# Side-chain recognition between a minibinder and a nucleotidyl transferase domain

The target, from a bacterial polymerase nucleotidyl transferase domain-containing protein: MKLEESLKQEILERLKPLQPEKVILFGSYAYGEPNKDSDVDVLVVTADDFIPQNFAQNMEIKLKVDRCLDGLRDRFPVDVIVHTKPMHARFVALQSAFAREILRKGIPLL

The starting 92-residue minibinder: MKYRVKIIDILPFGPSGPNQYHVKVYRKGKKRPSARLTIDSKKGDVEISDEKGRPIVEMLKVSGPSDDEEKKVEEIAEAAVEKAKRILKARR

The predicted pose of the binder on its target:
């Protein structure tokens, strides 16, 4: 459908300046039946190669991603999970049901 | 209970393992979250975003008294939302 393709393209264009390692669309827009109340669920893996040392440092990384997506939030509720590369490696290694779902069923945009 | 709290995920943070929770908070009977939170349950640090996912309070200190981790996270989430409402009213 043209709307879903346009959404994917906009997410990529907005995130492009950060040169993210991965961008994965998950949830209803990826493998469900989205409605007007559905979140646009995005996992962003940044190019950063460190684990944040504290909460404030982690939020600074998340805020950079949030700022890129802010215009999209005029039209859609957007839920963002942000990992640095080593954070993402730990997430994958956890093998949680959530991690397996995203990695198996999510739509890689990048 | 004034709120329904849904824990979405536990995110690994730092060398000691996962302490960060991604949480959605709903007012009773509502299908849309009223707030979205990131919580470090060990230190009581909370970031709060609005219903659209926009950050609105970057750092809040909130404690949860329970020894049970999930209940502690729920307590922190509810208290953080109430505290944020007071902060946002004061900024008007």
């Amino acid at each position: 459908m043209k709307l879903e393709e346009s959404l994917k393209q906009e997410i990529l264009e907005r995130l492009k300046p950060l040169q993210p390692e991965k961008v994965i669309l998950f949830g209803s827009y990826a493998y469900g039946e989205p409605n007007k109340d559905s979140d646009v669920d995005v996992l962003v893996v940044t190019a950063d190669d460190f684990i944040p040392q504290n909460f404030a440092q982690n939020m600074e990384i998340k805020l950079k991603v949030d700022r890129c997506l802010d215009g999209l939030r005029d039209r859609f509720p957007v839920d963002v999970i942000v990992h640095t590369k080593p954070m993402h490696a730990r997430f994958v290694a956890l093998q949680s049901a959530f991690a397996r779902e995203i990695l198996r069923k999510g739509i890689p945009l990048l | 209970m004034k709120y329904r709290v849904k824990i979405i995920d536990i995110l690994p943070f730092g060398p000691s393992g996962p302490n960060q929770y991604h949480v959605k908070v709903y007012r009773k009977g509502k299908k849309r979250p009223s707030a979205r939170l990131t919580i470090d349950s060990k230190k009581g640090d909370v970031e709060i975003s609005d219903e659209k996912g926009r950050p609105i309070v970057e750092m809040l200190k909130v404690s949860g008294p329970s020894d049970d981790e999930e209940k502690k996270v729920e307590e922190i989430a509810e208290a953080a939302v109430e505290k944020a409402k007071r902060i946002l009213k004061a900024r008007r």

The target site combines nonpolar helical surfaces, around F55 and around F91, with acidic residues including D39, D70, D74 and D79. The binder meets it with strands and loops.

Structures and outcomes here are computed, with each verdict resting on the score of a predicted interface rather than on an experiment. All mutations are in the binder. Each variant is made from and compared with the reference, the best design so far.

## K to E at position 24, D to V at position 45

Binder K24 forms salt bridges with target D39 and D79, while D45 rests against target F55. The variant is far inferior by the score and cannot be placed reliably. Charge repulsion at position 24 is a likely cause, though valine may contribute.

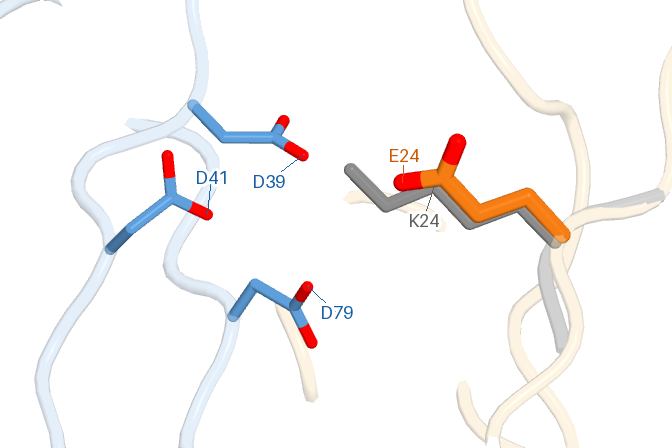
K to E at position 24, overlaid on the reference pose, with the old side chain gray, the new orange, and target D39, D41 and D79 blue. In every panel, a dashed line is a polar contact in that particular model; only those that persist from model to model count as bonds in the text.

## F to L at position 13, E to L at position 47

Binder F13 touches target P52 and N58; E47 lies against target F55 and M59 and pairs with K62. These mutations are predicted to strengthen binding, and the variant becomes the reference.

L13 meets target M87, and its backbone hydrogen-bonds to R90. L47 keeps the F55 and M59 contacts and trades the salt bridge for target L63. Leucine plausibly suits this nonpolar patch better than a carboxylate, but neither mutation is tested alone.

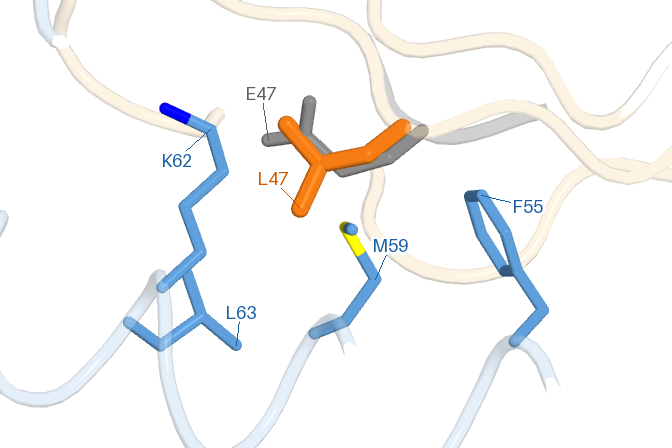
E to L at position 47, beside target F55, M59, K62 and L63.

## L to M at position 47, R to Y at position 54

Binder L47 covers target F55, M59 and L63. R54 forms salt bridges with target D70 and D74, hydrogen-bonds to the D70 backbone and leans on R73. The score rates this variant inferior.

M47 adds target K62, and Y54 hydrogen-bonds to target D74 and the G71 backbone. Losing the salt bridges may outweigh these gains.

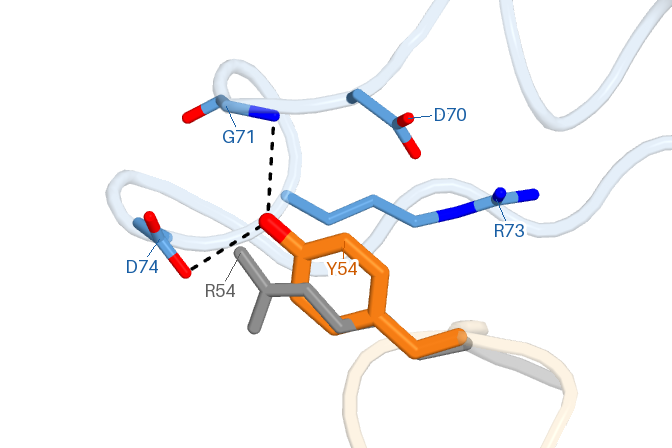
R to Y at position 54, with target D70, G71, R73 and D74.

## Q to F at position 20, R to K at position 54

Binder Q20 hydrogen-bonds to target N58, and R54 bridges target D70 and D74. Predicted binding is essentially unchanged, so the reference stays. F20 lies against target F55 and N58, while K54 keeps only the D74 salt bridge. The mutations may each be neutral or may offset one another.

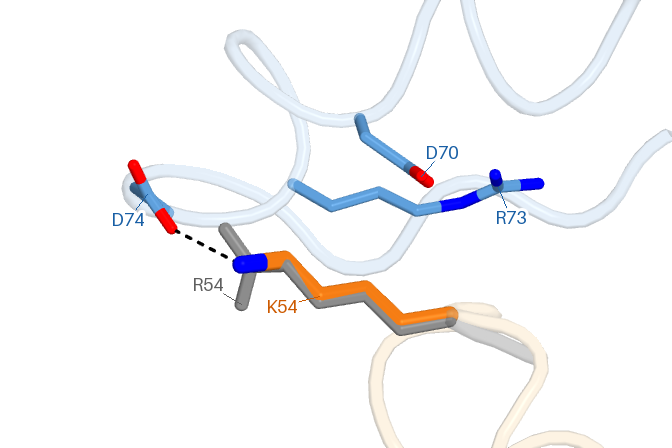
R to K at position 54, near target D70, R73 and D74.

## D to V at position 45, R to K at position 54

Binder D45 touches target F55, and R54 engages target D70, R73 and D74. The pair is predicted to weaken binding. V45 still meets F55, but K54 merely rests against D70, suggesting a cost from lost charge pairing.

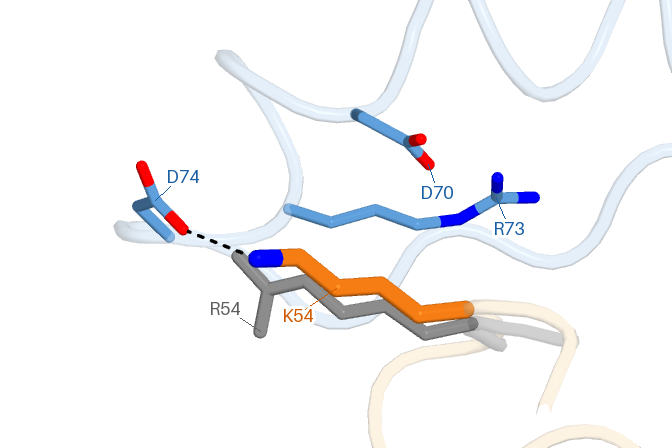
Target D70, R73 and D74 around R to K at position 54.

## L to G at position 13, L to F at position 47

Binder L13 contacts target M87, and L47 sits on the target's F55 patch. The variant scores level with the reference and is not retained. G13 loses M87 but keeps the backbone hydrogen bond to target R90, while F47 adds target K62. The patch appears to have room for a ring.

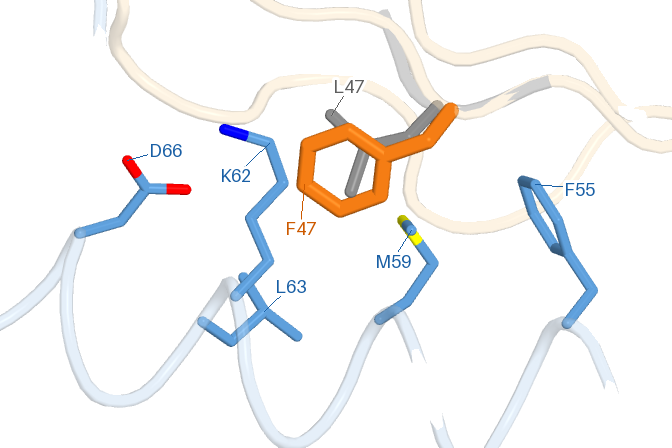
L to F at position 47, among target F55, M59, K62 and L63.

## R to K at position 54, P to I at position 55

Binder R54 pairs with target D70 and D74, and P55 touches target L63 and D66. By the score, the result is inferior. I55 preserves proline's contacts, but K54 only grazes target D70 and R73. Removing proline may loosen the loop that positions the charge.

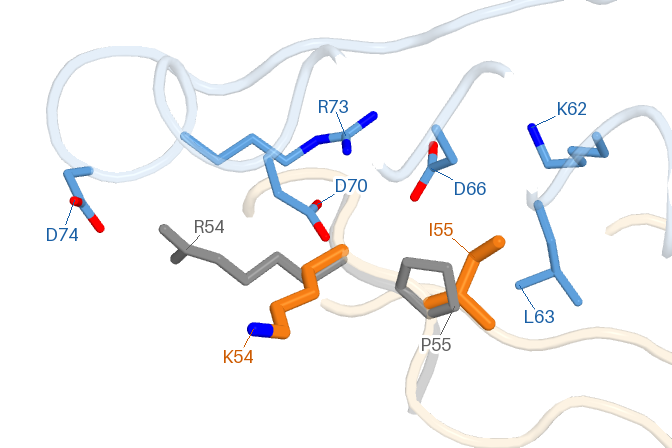
R to K at position 54 and P to I at position 55, facing target L63, D66, D70 and D74.

## I to T at position 39, R to E at position 54

Binder I39 brushes target F55, while R54 complements the target's acidic pair. Binding is predicted to weaken greatly. T39 makes no lasting contact, and E54 puts a negative charge near target D70. Repulsion is the likely problem, although threonine could also disturb its strand.

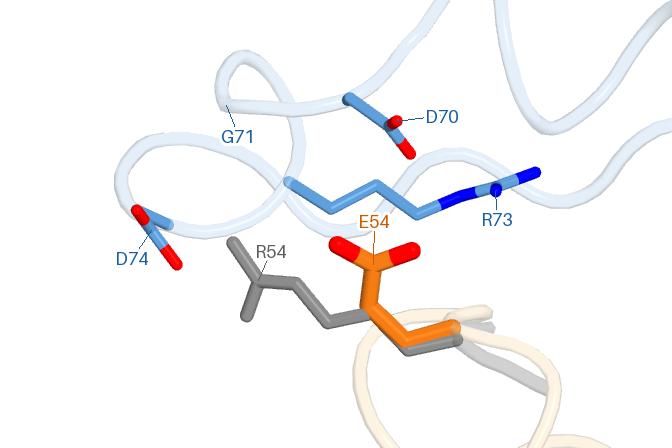
R to E at position 54, beside target D70, R73 and D74.

## I to V at position 48, R to K at position 54

Binder I48 has no consistent target partner, whereas R54 bridges target D70 and D74. The score hardly moves, and the reference stands. V48 likewise lacks a partner; K54 touches D70 without a salt bridge, and binder K52 gains target P77. Lost salt bridges alone therefore cannot explain the inferior lysine variants.

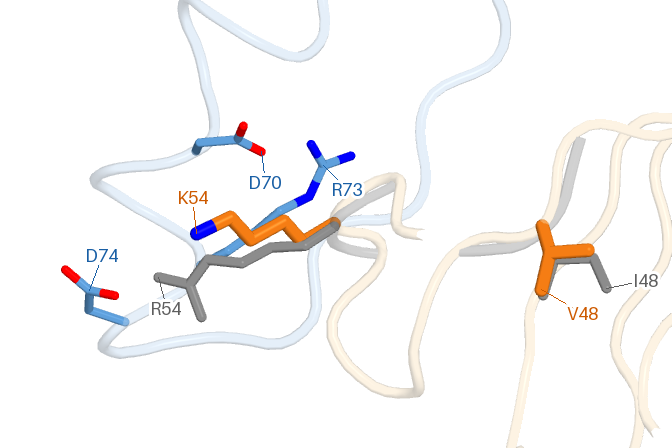
R to K at position 54 and I to V at position 48, with target D70, R73 and D74.

## I to V at position 39, R to Q at position 54

Binder I39 skims target F55, and R54 offers positive charge to target D70 and D74. Weaker binding is predicted. V39 remains marginal, while Q54 makes only a hydrogen bond to D70. A neutral amide probably complements this acidic surface less well than a cation.

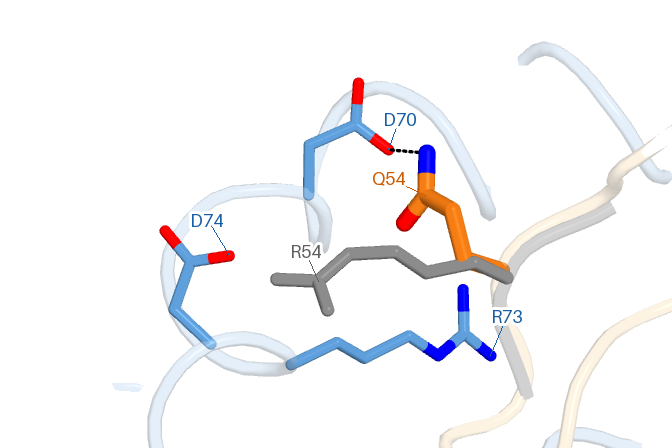
R to Q at position 54, near target D70, R73 and D74.

## T to K at position 38, R to D at position 54

Binder T38 rests on target M59, and R54 pairs with target D70 and D74. This variant is far inferior by the score, with no dependable binding geometry. Either change could be responsible: lysine brings charge to a largely nonpolar patch, and aspartate would face other acids.

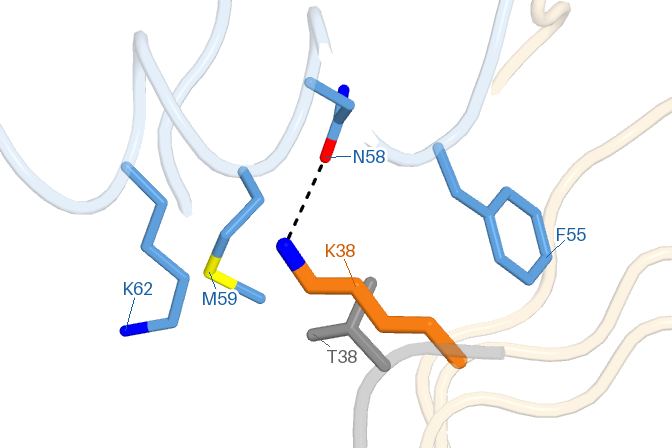
T to K at position 38, with target F55, N58, M59 and K62.

## D to S at position 45, E to L at position 51

Binder D45 contacts target F55, while E51 scarcely reaches target P77. The mutations are predicted to weaken binding sharply, and the arrangement of the complex becomes uncertain. The modest original contacts do not explain so large an effect.

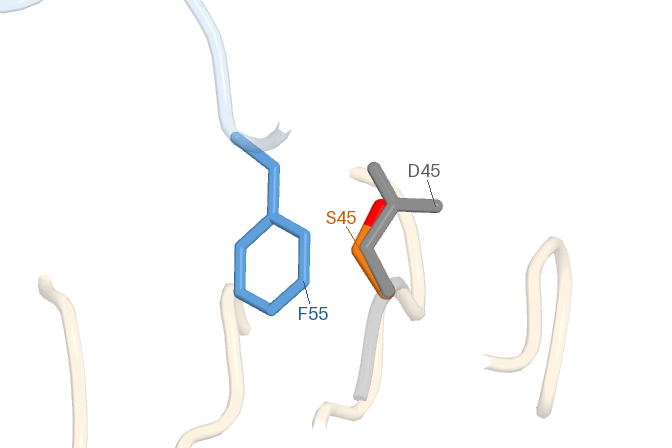
D to S at position 45, overlaid on the reference pose beside target F55.

## D to P at position 45, R to K at position 54

Binder D45 meets target F55 from a strand, and R54 reaches target D70 and D74 from a loop. The score finds the variant far inferior, and no reliable placement emerges. Proline lacks a backbone amide hydrogen and may disrupt the strand, a likelier cause than the sometimes tolerated lysine.

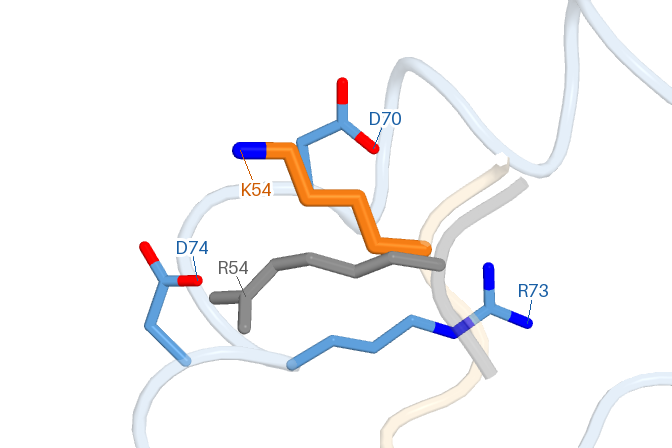
R to K at position 54, shown with target D70, R73 and D74.

## D to Y at position 9, I to L at position 10

Binder D9 touches target F98, and I10 grazes target L94. Superior by the score, this variant becomes the reference.

Y9 nestles against target I81, F91 and F98 and hydrogen-bonds to H83, while L10 stays peripheral. The contacts suggest that tyrosine drives the gain, its ring covering nonpolar surface while its hydroxyl can find a polar partner, but its effect is not isolated.

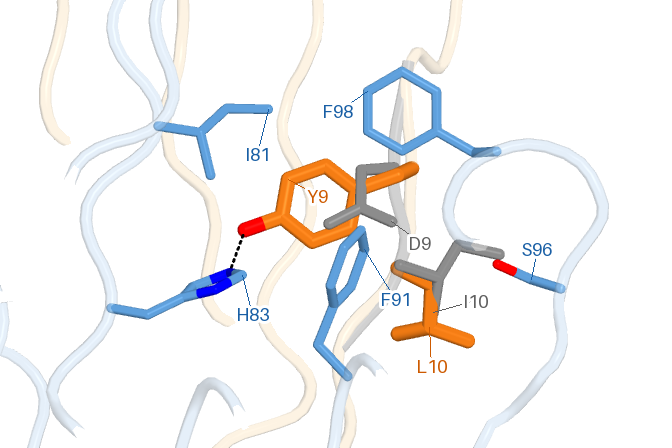
D to Y at position 9 and I to L at position 10, with target I81, H83, F91 and F98.

## I to V at position 39, R to K at position 54

In this reference, binder I39 brushes target F55, and R54 contacts target R73, D74 and the D70 backbone. Predicted binding is about the same, and neither mutation is kept. V39 still skims F55 and K54 preserves the D74 salt bridge, consistent with conservative substitutions.

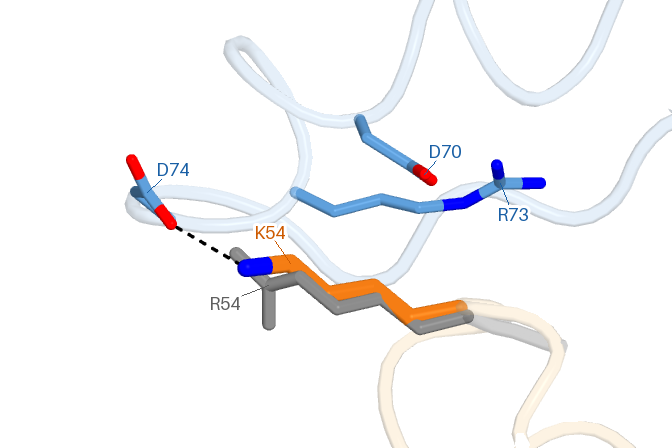
R to K at position 54, alongside target D70, R73 and D74.

## I to E at position 8, L to F at position 11

Binder I8 lies against target F98, and L11 against target M87, R90 and F91. The variant is inferior by the score. E8 hardly reaches F98, F11 retains only M87, and binder Y9 loses target H83 and F91. Added charge, added bulk or both may unseat this strand.

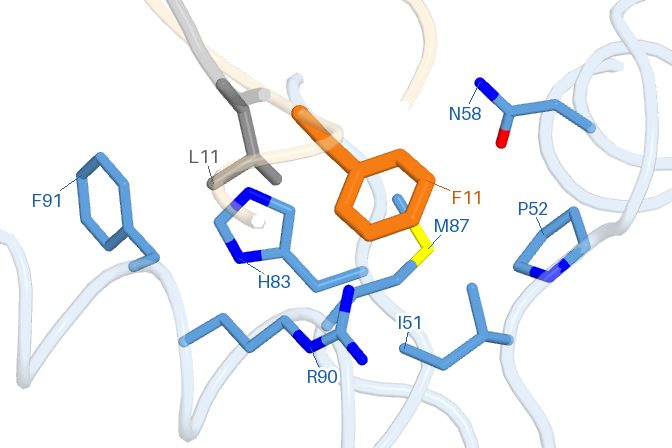
L to F at position 11, near target H83, M87, R90 and F91.

## L to S at position 10, Q to L at position 20

Binder L10 grazes target L94, and Q20 hydrogen-bonds to target N58. Together the mutations are predicted to strengthen binding, and both are carried forward.

S10 remains peripheral, while L20 lies against target F55 and N58. Extra nonpolar contact may help, yet phenylalanine reached the same residues in an earlier variant without a net gain. Leucine's shape or the accompanying mutations could account for the difference.

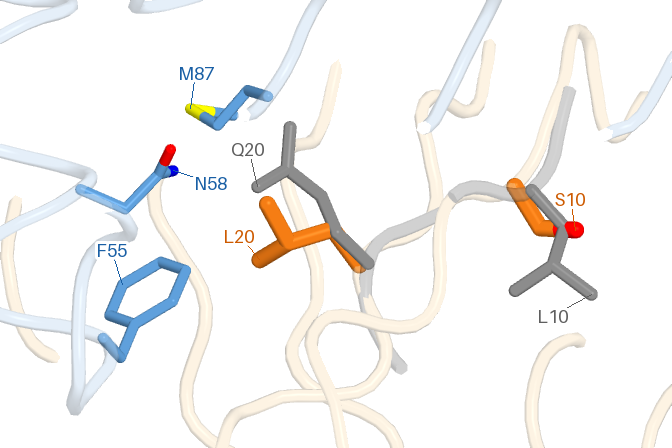
Q to L at position 20 and L to S at position 10, with target F55, N58 and M87.

## The resulting design

This last variant is the best overall, far superior to the start by the score. It carries Y9, S10, L13, L20 and L47.

Its sequence: MKYRVKIIYSLPLGPSGPNLYHVKVYRKGKKRPSARLTIDSKKGDVLISDEKGRPIVEMLKVSGPSDDEEKKVEEIAEAAVEKAKRILKARR

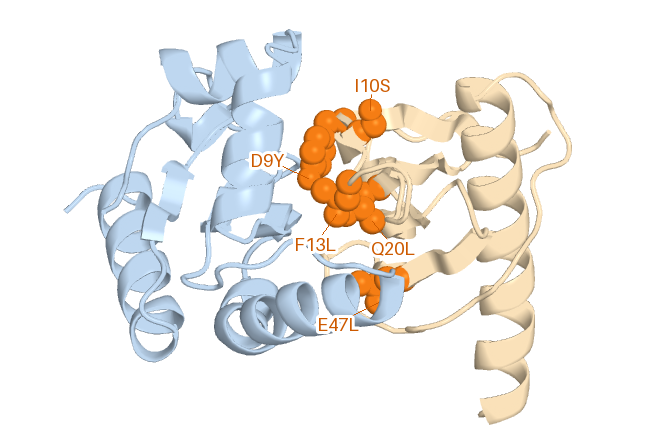
The final complex, with the target pale blue, the binder pale orange and side chains that differ from the start as orange spheres.

## What this target wants from a binder

The predictions favor nonpolar coverage of two target surfaces, although paired mutations leave individual contributions uncertain. Binder L20 and L47 cover the helix bearing target F55, with phenylalanine apparently tolerated at position 47. Binder I8, Y9, L11 and L13 cover the region around target M87, F91 and F98, where tyrosine also hydrogen-bonds to H83.

Opposite the target's acids, the predictions favor positive charge: binder K24 beside target D39 and D79, and binder R54 beside target D70 and D74. Lysine replaces that arginine without predicted loss only in some combinations.

The favored designs also keep binder T38, D45 and P55; every variant that replaces D45 is inferior by the score, for reasons its contacts leave unclear. The predictions argue against acids at binder positions 24 and 54, proline in the strand at 45, and new charges facing nonpolar surface at 8 or 38.